Student: What is the target, and where does the binder sit?

Tutor: It is a bacterial SpoVT-AbrB domain-containing protein, possibly just one domain of it. The site is a surface of beta strands with neighbouring loops and helices, and it includes several acidic residues.

Student: Here is the target sequence: MKIRILGNSLRLRLSQSEVANLAEDMHVSDSINFGGRKLIYALQGADVESISAEYNGDIITVNVPESQIREWTASEQVGFDHRQKLTDNSYLNILVEKDFACLVPRKGEEDLFPNPQEGKHK

The starting nanobody is: QVQLQESGGGLVQAGGSLRLSCAASGRIPKNFNYGWFRKAPGKEREFVAAIIGDVDTLYYADSVKGRFAFSRDNAKNTVYLQMNSLKPEDTAVYYCVATNEVPIWRVTRGSLTYWGQGTQVTVSS

Here is the predicted structure of the unmutated complex.
Amino acid sequence: MKIRILGNSLRLRLSQSEVANLAEDMHVSDSINFGGRKLIYALQGADVESISAEYNGDIITVNVPESQIREWTASEQVGFDHRQKLTDNSYLNILVEKDFACLVPRKGEEDLFPNPQEGKHK
Amino acid sequence: QVQLQESGGGLVQAGGSLRLSCAASGRIPKNFNYGWFRKAPGKEREFVAAIIGDVDTLYYADSVKGRFAFSRDNAKNTVYLQMNSLKPEDTAVYYCVATNEVPIWRVTRGSLTYWGQGTQVTVSS
Repeated sequence: MKIRILGNSLRLRLSQSEVANLAEDMHVSDSINFGGRKLIYALQGADVESISAEYNGDIITVNVPESQIREWTASEQVGFDHRQKLTDNSYLNILVEKDFACLVPRKGEEDLFPNPQEGKHK
Repeated sequence: QVQLQESGGGLVQAGGSLRLSCAASGRIPKNFNYGWFRKAPGKEREFVAAIIGDVDTLYYADSVKGRFAFSRDNAKNTVYLQMNSLKPEDTAVYYCVATNEVPIWRVTRGSLTYWGQGTQVTVSS
């Protein structure tokens, strides 16, 4: 699972197997190991009314209503976004997407979603 | 469906030790996390300890660090809480939780969150 942070914005991109795991388990996560400490980042379906993210105990968690996870994982929808209002009245931008392969084959893209432009050449 | 069965609770004198067990059965999810919570009379349920997935990462509440030790036996689908140097303040019903949800110390009622029935721990002065 890819994580991108740009300013006060968080983006997650999921491979095909990660989307399948999310549909089955309502959870997908990955980590970065720094040798004595790990950063964990997770996307999960939860009993919540709206999308939110938090950072607690070296864990970045994005919580999404379970119904929205079921709908998204069962569809061709690329992704979804949310603008979380924070306690200081600023916003955290959250984006969750399916991860698409490049048109030019690259190592490690075998589990990514087929590029939408690939079908236009056939 | 996961069923959790706690055992090992009881009455112990202050400074004593107990070992809690929690055995999981049923269809166990691939990335299952385990935790212990406790509830004392007149207090809200509080986090005690947890293990996340197949990683060896353990989390402890500050009140139990250095006294409690969490372990897991994957072959038996069982987790343990070794409680040493027990204090009267540790008196509570201890609940095992199993979930795909993280962080465990903020577990909500998710679709893959399961709770045991609880086991009473009583620490006399």

Tutor: Numbering runs sequentially along each chain, with no antibody scheme. Every structure and outcome here is computed, and none is a lab measurement. Each mutant is compared with the parent, the best design so far.

Student: What is R109P, in the binder's CDR3, likely to do to binding?

Tutor: Likely diminish it. Neither the starting design nor this mutant has a reliable placement on the target, so contacts cannot say why.

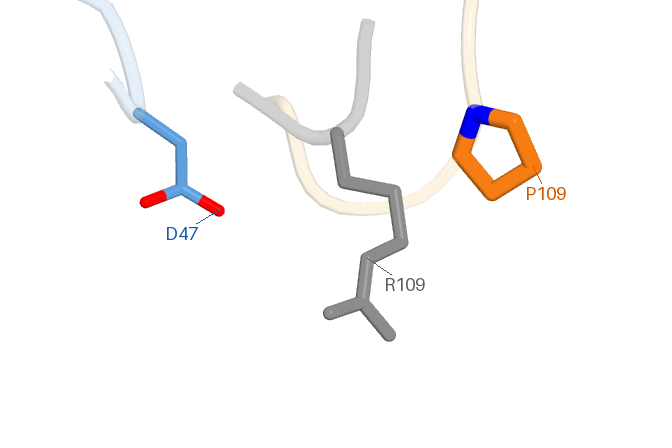
R109P near target D47, with the old side chain gray, the new one orange and target residues blue. Only one of the repeated predictions is pictured each time, with dashes for its possible hydrogen bonds; the description keeps to bonds found in a majority of the models.

Student: Give a verdict on Y59D in CDR2: tighter, looser or the same?

Tutor: Looser, by prediction. An aromatic ring gives way to a small acid, but the docking is uncertain both before and after.

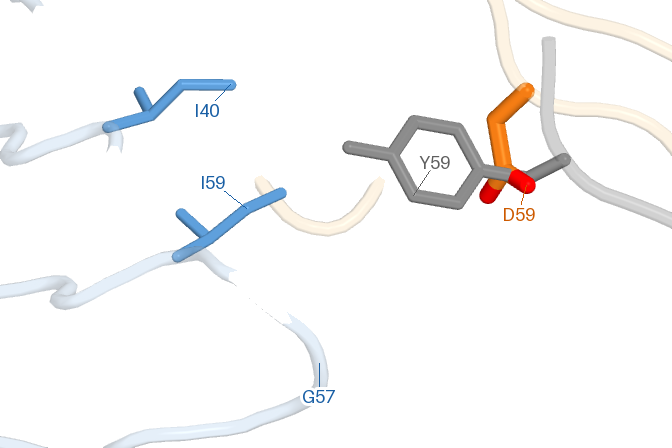
Y59D with target I40, G57 and I59.

Student: What is the expected outcome of V102N in CDR3?

Tutor: Probably diminished binding. The side chain turns from hydrophobic to polar, again with no dependable structure to interpret.

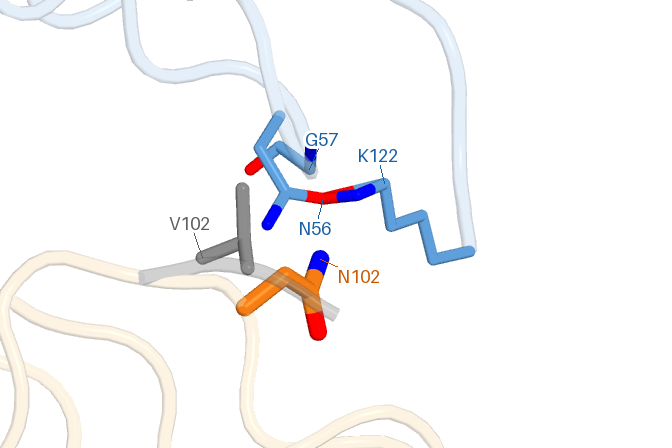
V102N with target N56, G57 and K122, the old binder laid onto the new pose.

Student: Is E101K, in CDR3, predicted to bind less well than the parent?

Tutor: No, it is predicted to bind better. A well-defined complex now appears, with binder K101 hydrogen bonding to the backbone of target M26 and resting against target Q44. Replacing an acid with a base plausibly eases repulsion from this acidic site. This mutant becomes the parent.

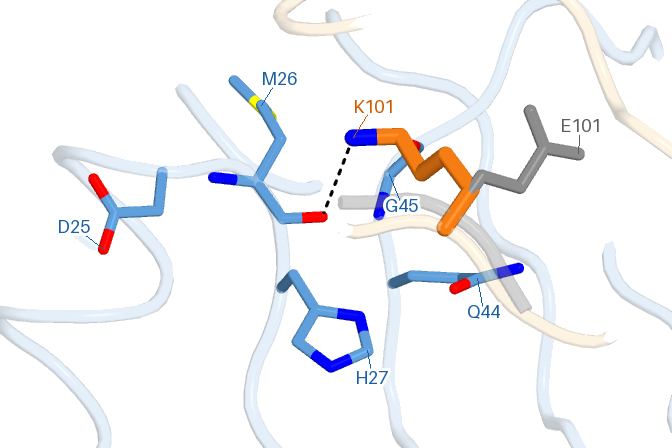
E101K with target D25, M26, H27, Q44 and G45.

Student: What is N100I, next door, likely to do?

Tutor: Likely diminish binding greatly. Binder N100 hydrogen bonds to the backbone of target D25, lies against target H27 and bonds to it through its own backbone. Isoleucine has no polar side chain to offer, which may be why the defined pose disappears.

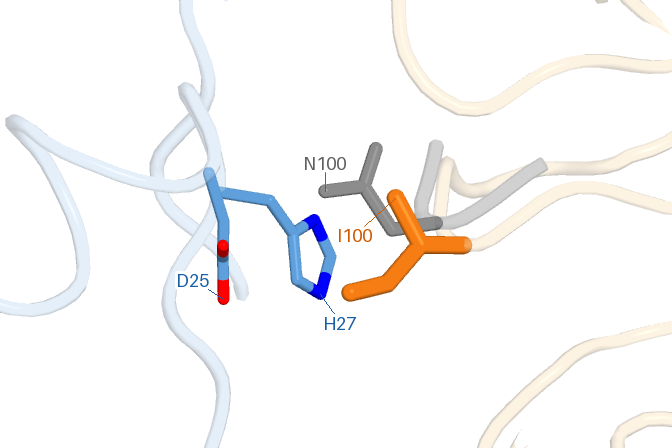
N100I with target D25 and H27.

Student: And the verdict on Y59K?

Tutor: Much looser, as modelled. Binder Y59 touches target G57 and hydrogen bonds to its backbone, whereas with lysine the docking becomes unreliable. Positive charge evidently does not help everywhere.

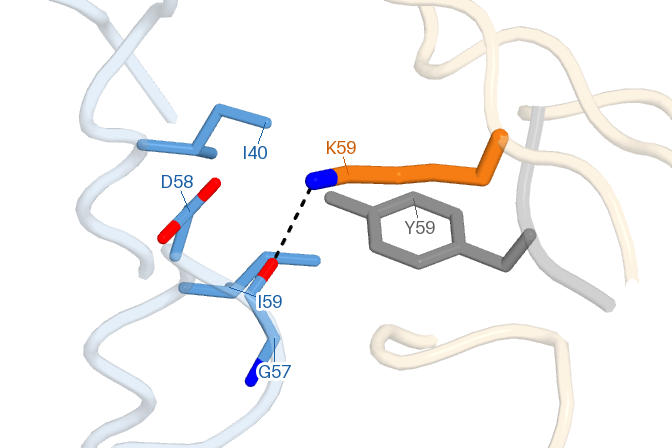
Y59K with target I40, G57, D58 and I59.

Student: What is the expected outcome of V55I/Y59W/R106L/T108S?

Tutor: Probably diminished binding. In the parent's CDR2, V55 nestles against target K38 and I40, with a backbone hydrogen bond to K38, and Y59 bonds to target G57. In CDR3, R106 forms a salt bridge with target E54, and T108 touches target A46. The mutant has no trustworthy pose. Leucine cannot keep the salt bridge, but no single replacement can be blamed.

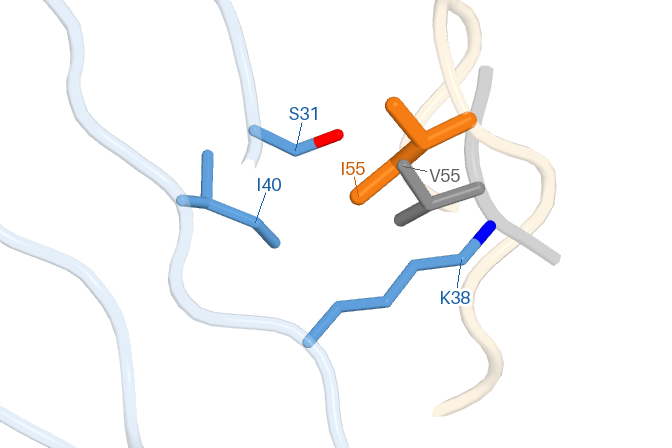
V55I with target S31, K38 and I40.

Student: Is weaker binding predicted for N100Y?

Tutor: Yes, far weaker binding is predicted, and the placement is again uncertain. Together with isoleucine, this suggests that the spot beside target D25 and H27 needs a compact side chain able to hydrogen bond to backbone.

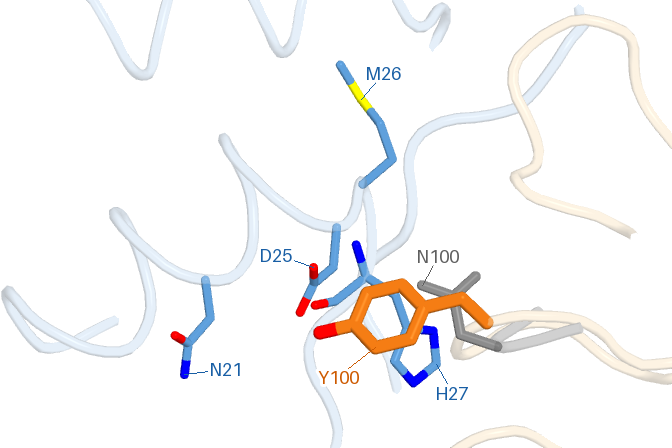
N100Y with target N21, D25, M26 and H27, the mutant laid onto the earlier design's pose.

Student: What is D54Q, in CDR2, likely to do?

Tutor: Likely enhance binding greatly. Binder D54 only grazes target S29, while the longer glutamine hydrogen bonds to it. Extra reach and the removal of a negative charge may both help, even though binder Y59 loses its bond to target G57. This is the new parent.

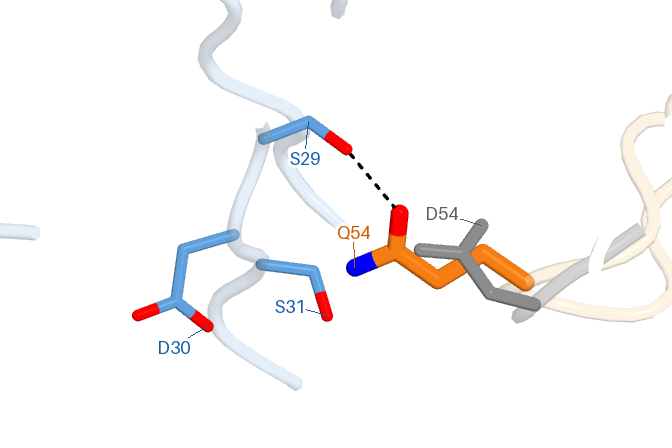
D54Q with target S29, D30 and S31.

Student: Tighter, looser or the same for G110A in CDR3?

Tutor: Much looser, the prediction says. Glycine brushes target D47 and E66, and alanine only E66. Binder R109 loses its backbone-to-backbone hydrogen bond with target D47, and binder I52 moves from target I40 to I59. The loop may need glycine's flexibility or small size.

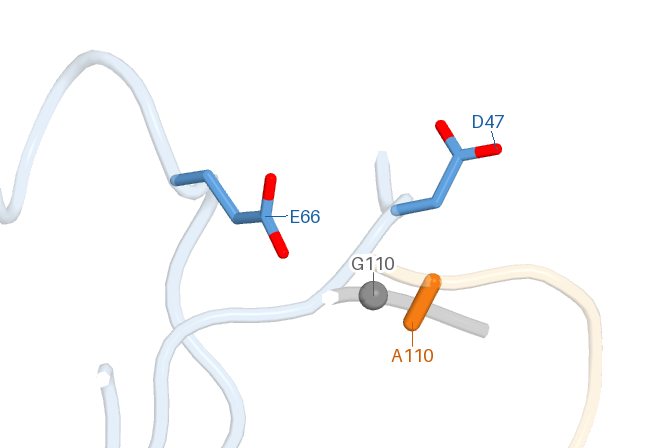
G110A with target D47 and E66.

Student: What is expected of Y59F?

Tutor: Probably greatly diminished binding. The tyrosine hardly reaches target G57 in this parent, whereas phenylalanine presses against target I40 and I59. However, binder I52 and V55 lose their packing against target I40 and K38, respectively. Binder K101 also trades its bond to target M26 for a salt bridge with target E66. The ring's new position may come at its neighbours' expense.

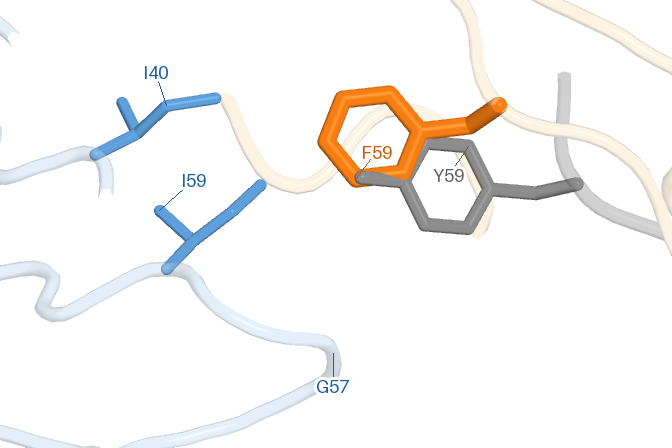
Y59F with target I40, G57 and I59.

Student: Is P29S/G53V/P103D/S111R expected to bind less well than the parent?

Tutor: No, better binding is expected. Binder positions 29, in CDR1, and 53, in CDR2, make no lasting contact before or after. In CDR3, P103 only skims target I59 and T61, while D103 hydrogen bonds to target Q44 and N63 and lies against T61, though near the like charge of target E54. Binder R111 gives up serine's side-chain bond to target E66 but keeps the backbone one, bonds to the backbone of target E24 and stretches along target D25 and M26.

Elsewhere, binder W105 gains a hydrogen bond to target E54. Binder Q54 and V55 lose their bonds to target S29 and K38, and binder I52 leaves target I40. The new CDR3 contacts plausibly outweigh these losses, but no replacement earns individual credit. All four are carried forward.

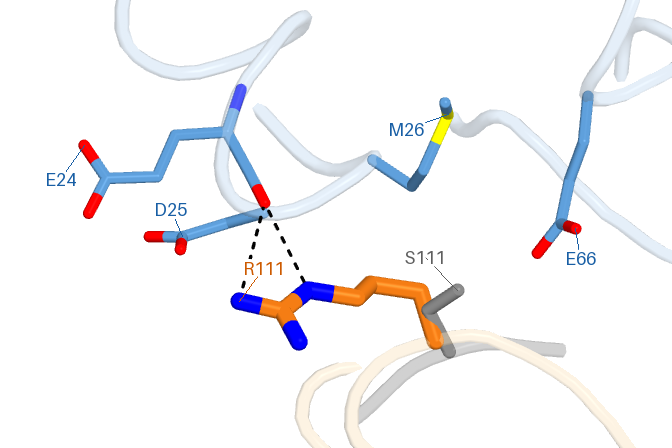
S111R with target E24, D25, M26 and E66.

Student: What is T108S alone likely to do?

Tutor: Likely nothing. Both side chains only brush target D47, so threonine's methyl seems dispensable. The parent keeps T108.

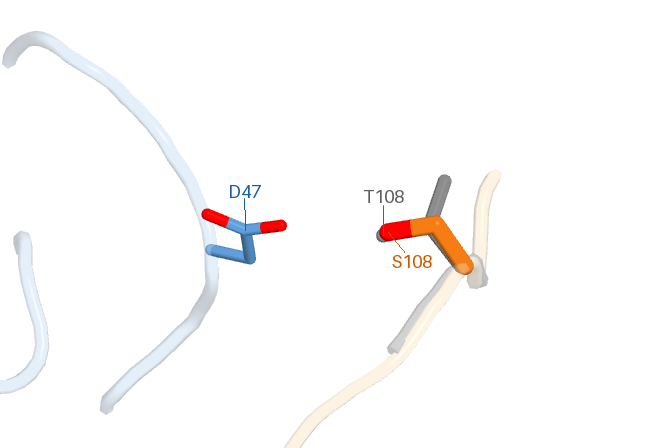
T108S with target D47.

Student: What is the verdict on Y59A/D103P/G110P/R111H?

Tutor: Predicted to be much looser, with no reliable docking. This removes the side chains that bond to target G57 (binder Y59, whose bond is back in this parent), Q44 and N63 (binder D103), and E24 (binder R111). It also puts rigid proline where glycine grazes target E66. Any of these could contribute.

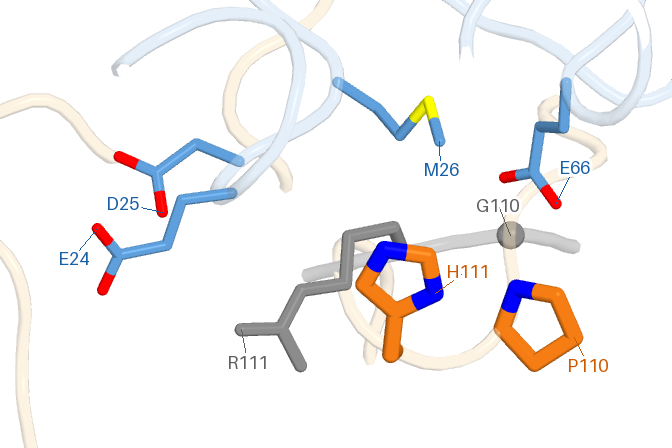
R111H and G110P with target E24, D25, M26 and E66, the mutant laid onto the earlier design's pose.

Student: What is the expected outcome of Y59W by itself?

Tutor: Probably diminished binding. Tryptophan trades the hydrogen bond to target G57 for packing against target I40 and I59, and the binder shifts. Binder S29 and N31 gain bonds to target D25, but binder N100 loses its bond to D25 and its packing against target H27, and binder V55 no longer rests on target K38. As with phenylalanine, reaching the isoleucines seems to disturb other contacts.

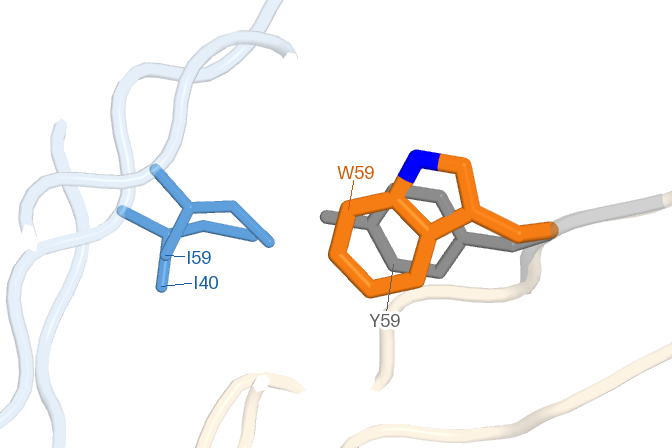
Y59W with target I40 and I59, the old binder laid onto the new pose.

Student: Is weaker binding expected from R109D?

Tutor: Yes, weaker binding is expected. The arginine lightly touches target D47, while aspartate holds no contact and may be repelled. Binder V102 gains packing against target T61, but binder K101 and R111 lose their bonds to target M26 and E66, respectively.

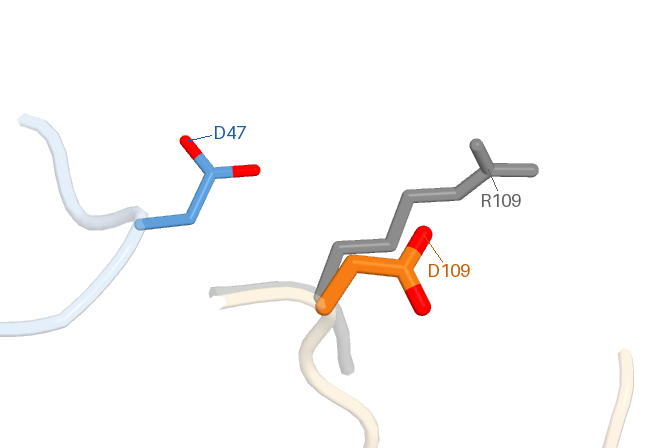
R109D with target D47.

Student: What is I104V, in CDR3, likely to do?

Tutor: Likely enhance binding. Neither residue keeps contact with the target, so any effect is presumably indirect. Binder Y59 now touches target N56 and bonds to its backbone, and binder V102 meets target T61, while binder K101 loses its bond to target M26. The valine is kept.

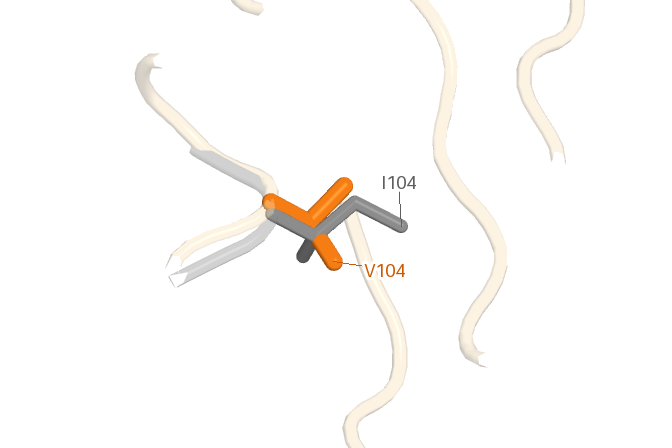
I104V, with no target residue close enough to be drawn.

Student: Which design is best overall?

Tutor: That last mutant, P29S/G53V/D54Q/E101K/P103D/I104V/S111R relative to the start. It has a confidently modelled interface and is predicted to bind far better than the starting design.

Its sequence is: QVQLQESGGGLVQAGGSLRLSCAASGRISKNFNYGWFRKAPGKEREFVAAIIVQVDTLYYADSVKGRFAFSRDNAKNTVYLQMNSLKPEDTAVYYCVATNKVDVWRVTRGRLTYWGQGTQVTVSS

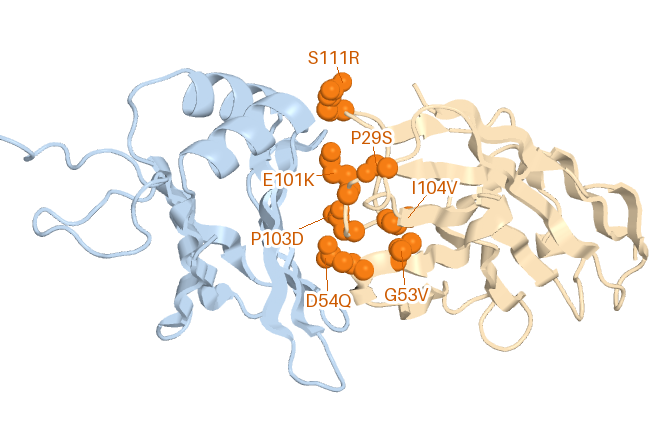
The whole final complex, with the target pale blue, the binder pale orange and side chains that differ from the start as orange spheres.

Student: So what does this target want from a binder?

Tutor: The predictions favor a CDR3 that suits an acidic surface and bonds to exposed backbone. That means a compact amide at binder 100 beside target D25 and H27, lysine over glutamate at 101, and glycine at 110. Binder R106 and R109 form salt bridges with target E54 and D47, W105 bonds to E54, and V102 supplies hydrophobic contact with target A42, I59 and T61. Binder D103 bonds to target Q44 and N63, and R111 spans target E24 to M26, though these two are favored only as part of a group.

In CDR2, the predictions favor glutamine over aspartate at 54, which ends up beside binder V55 against target I40, and tyrosine at 59 against the target's N56 to I59 stretch. They argue against every tested substitute for that tyrosine, bulky hydrophobic residues at 100, alanine at 110, and proline or aspartate at 109. Extra packing or charge seems worthwhile only when the surrounding contacts can accommodate it.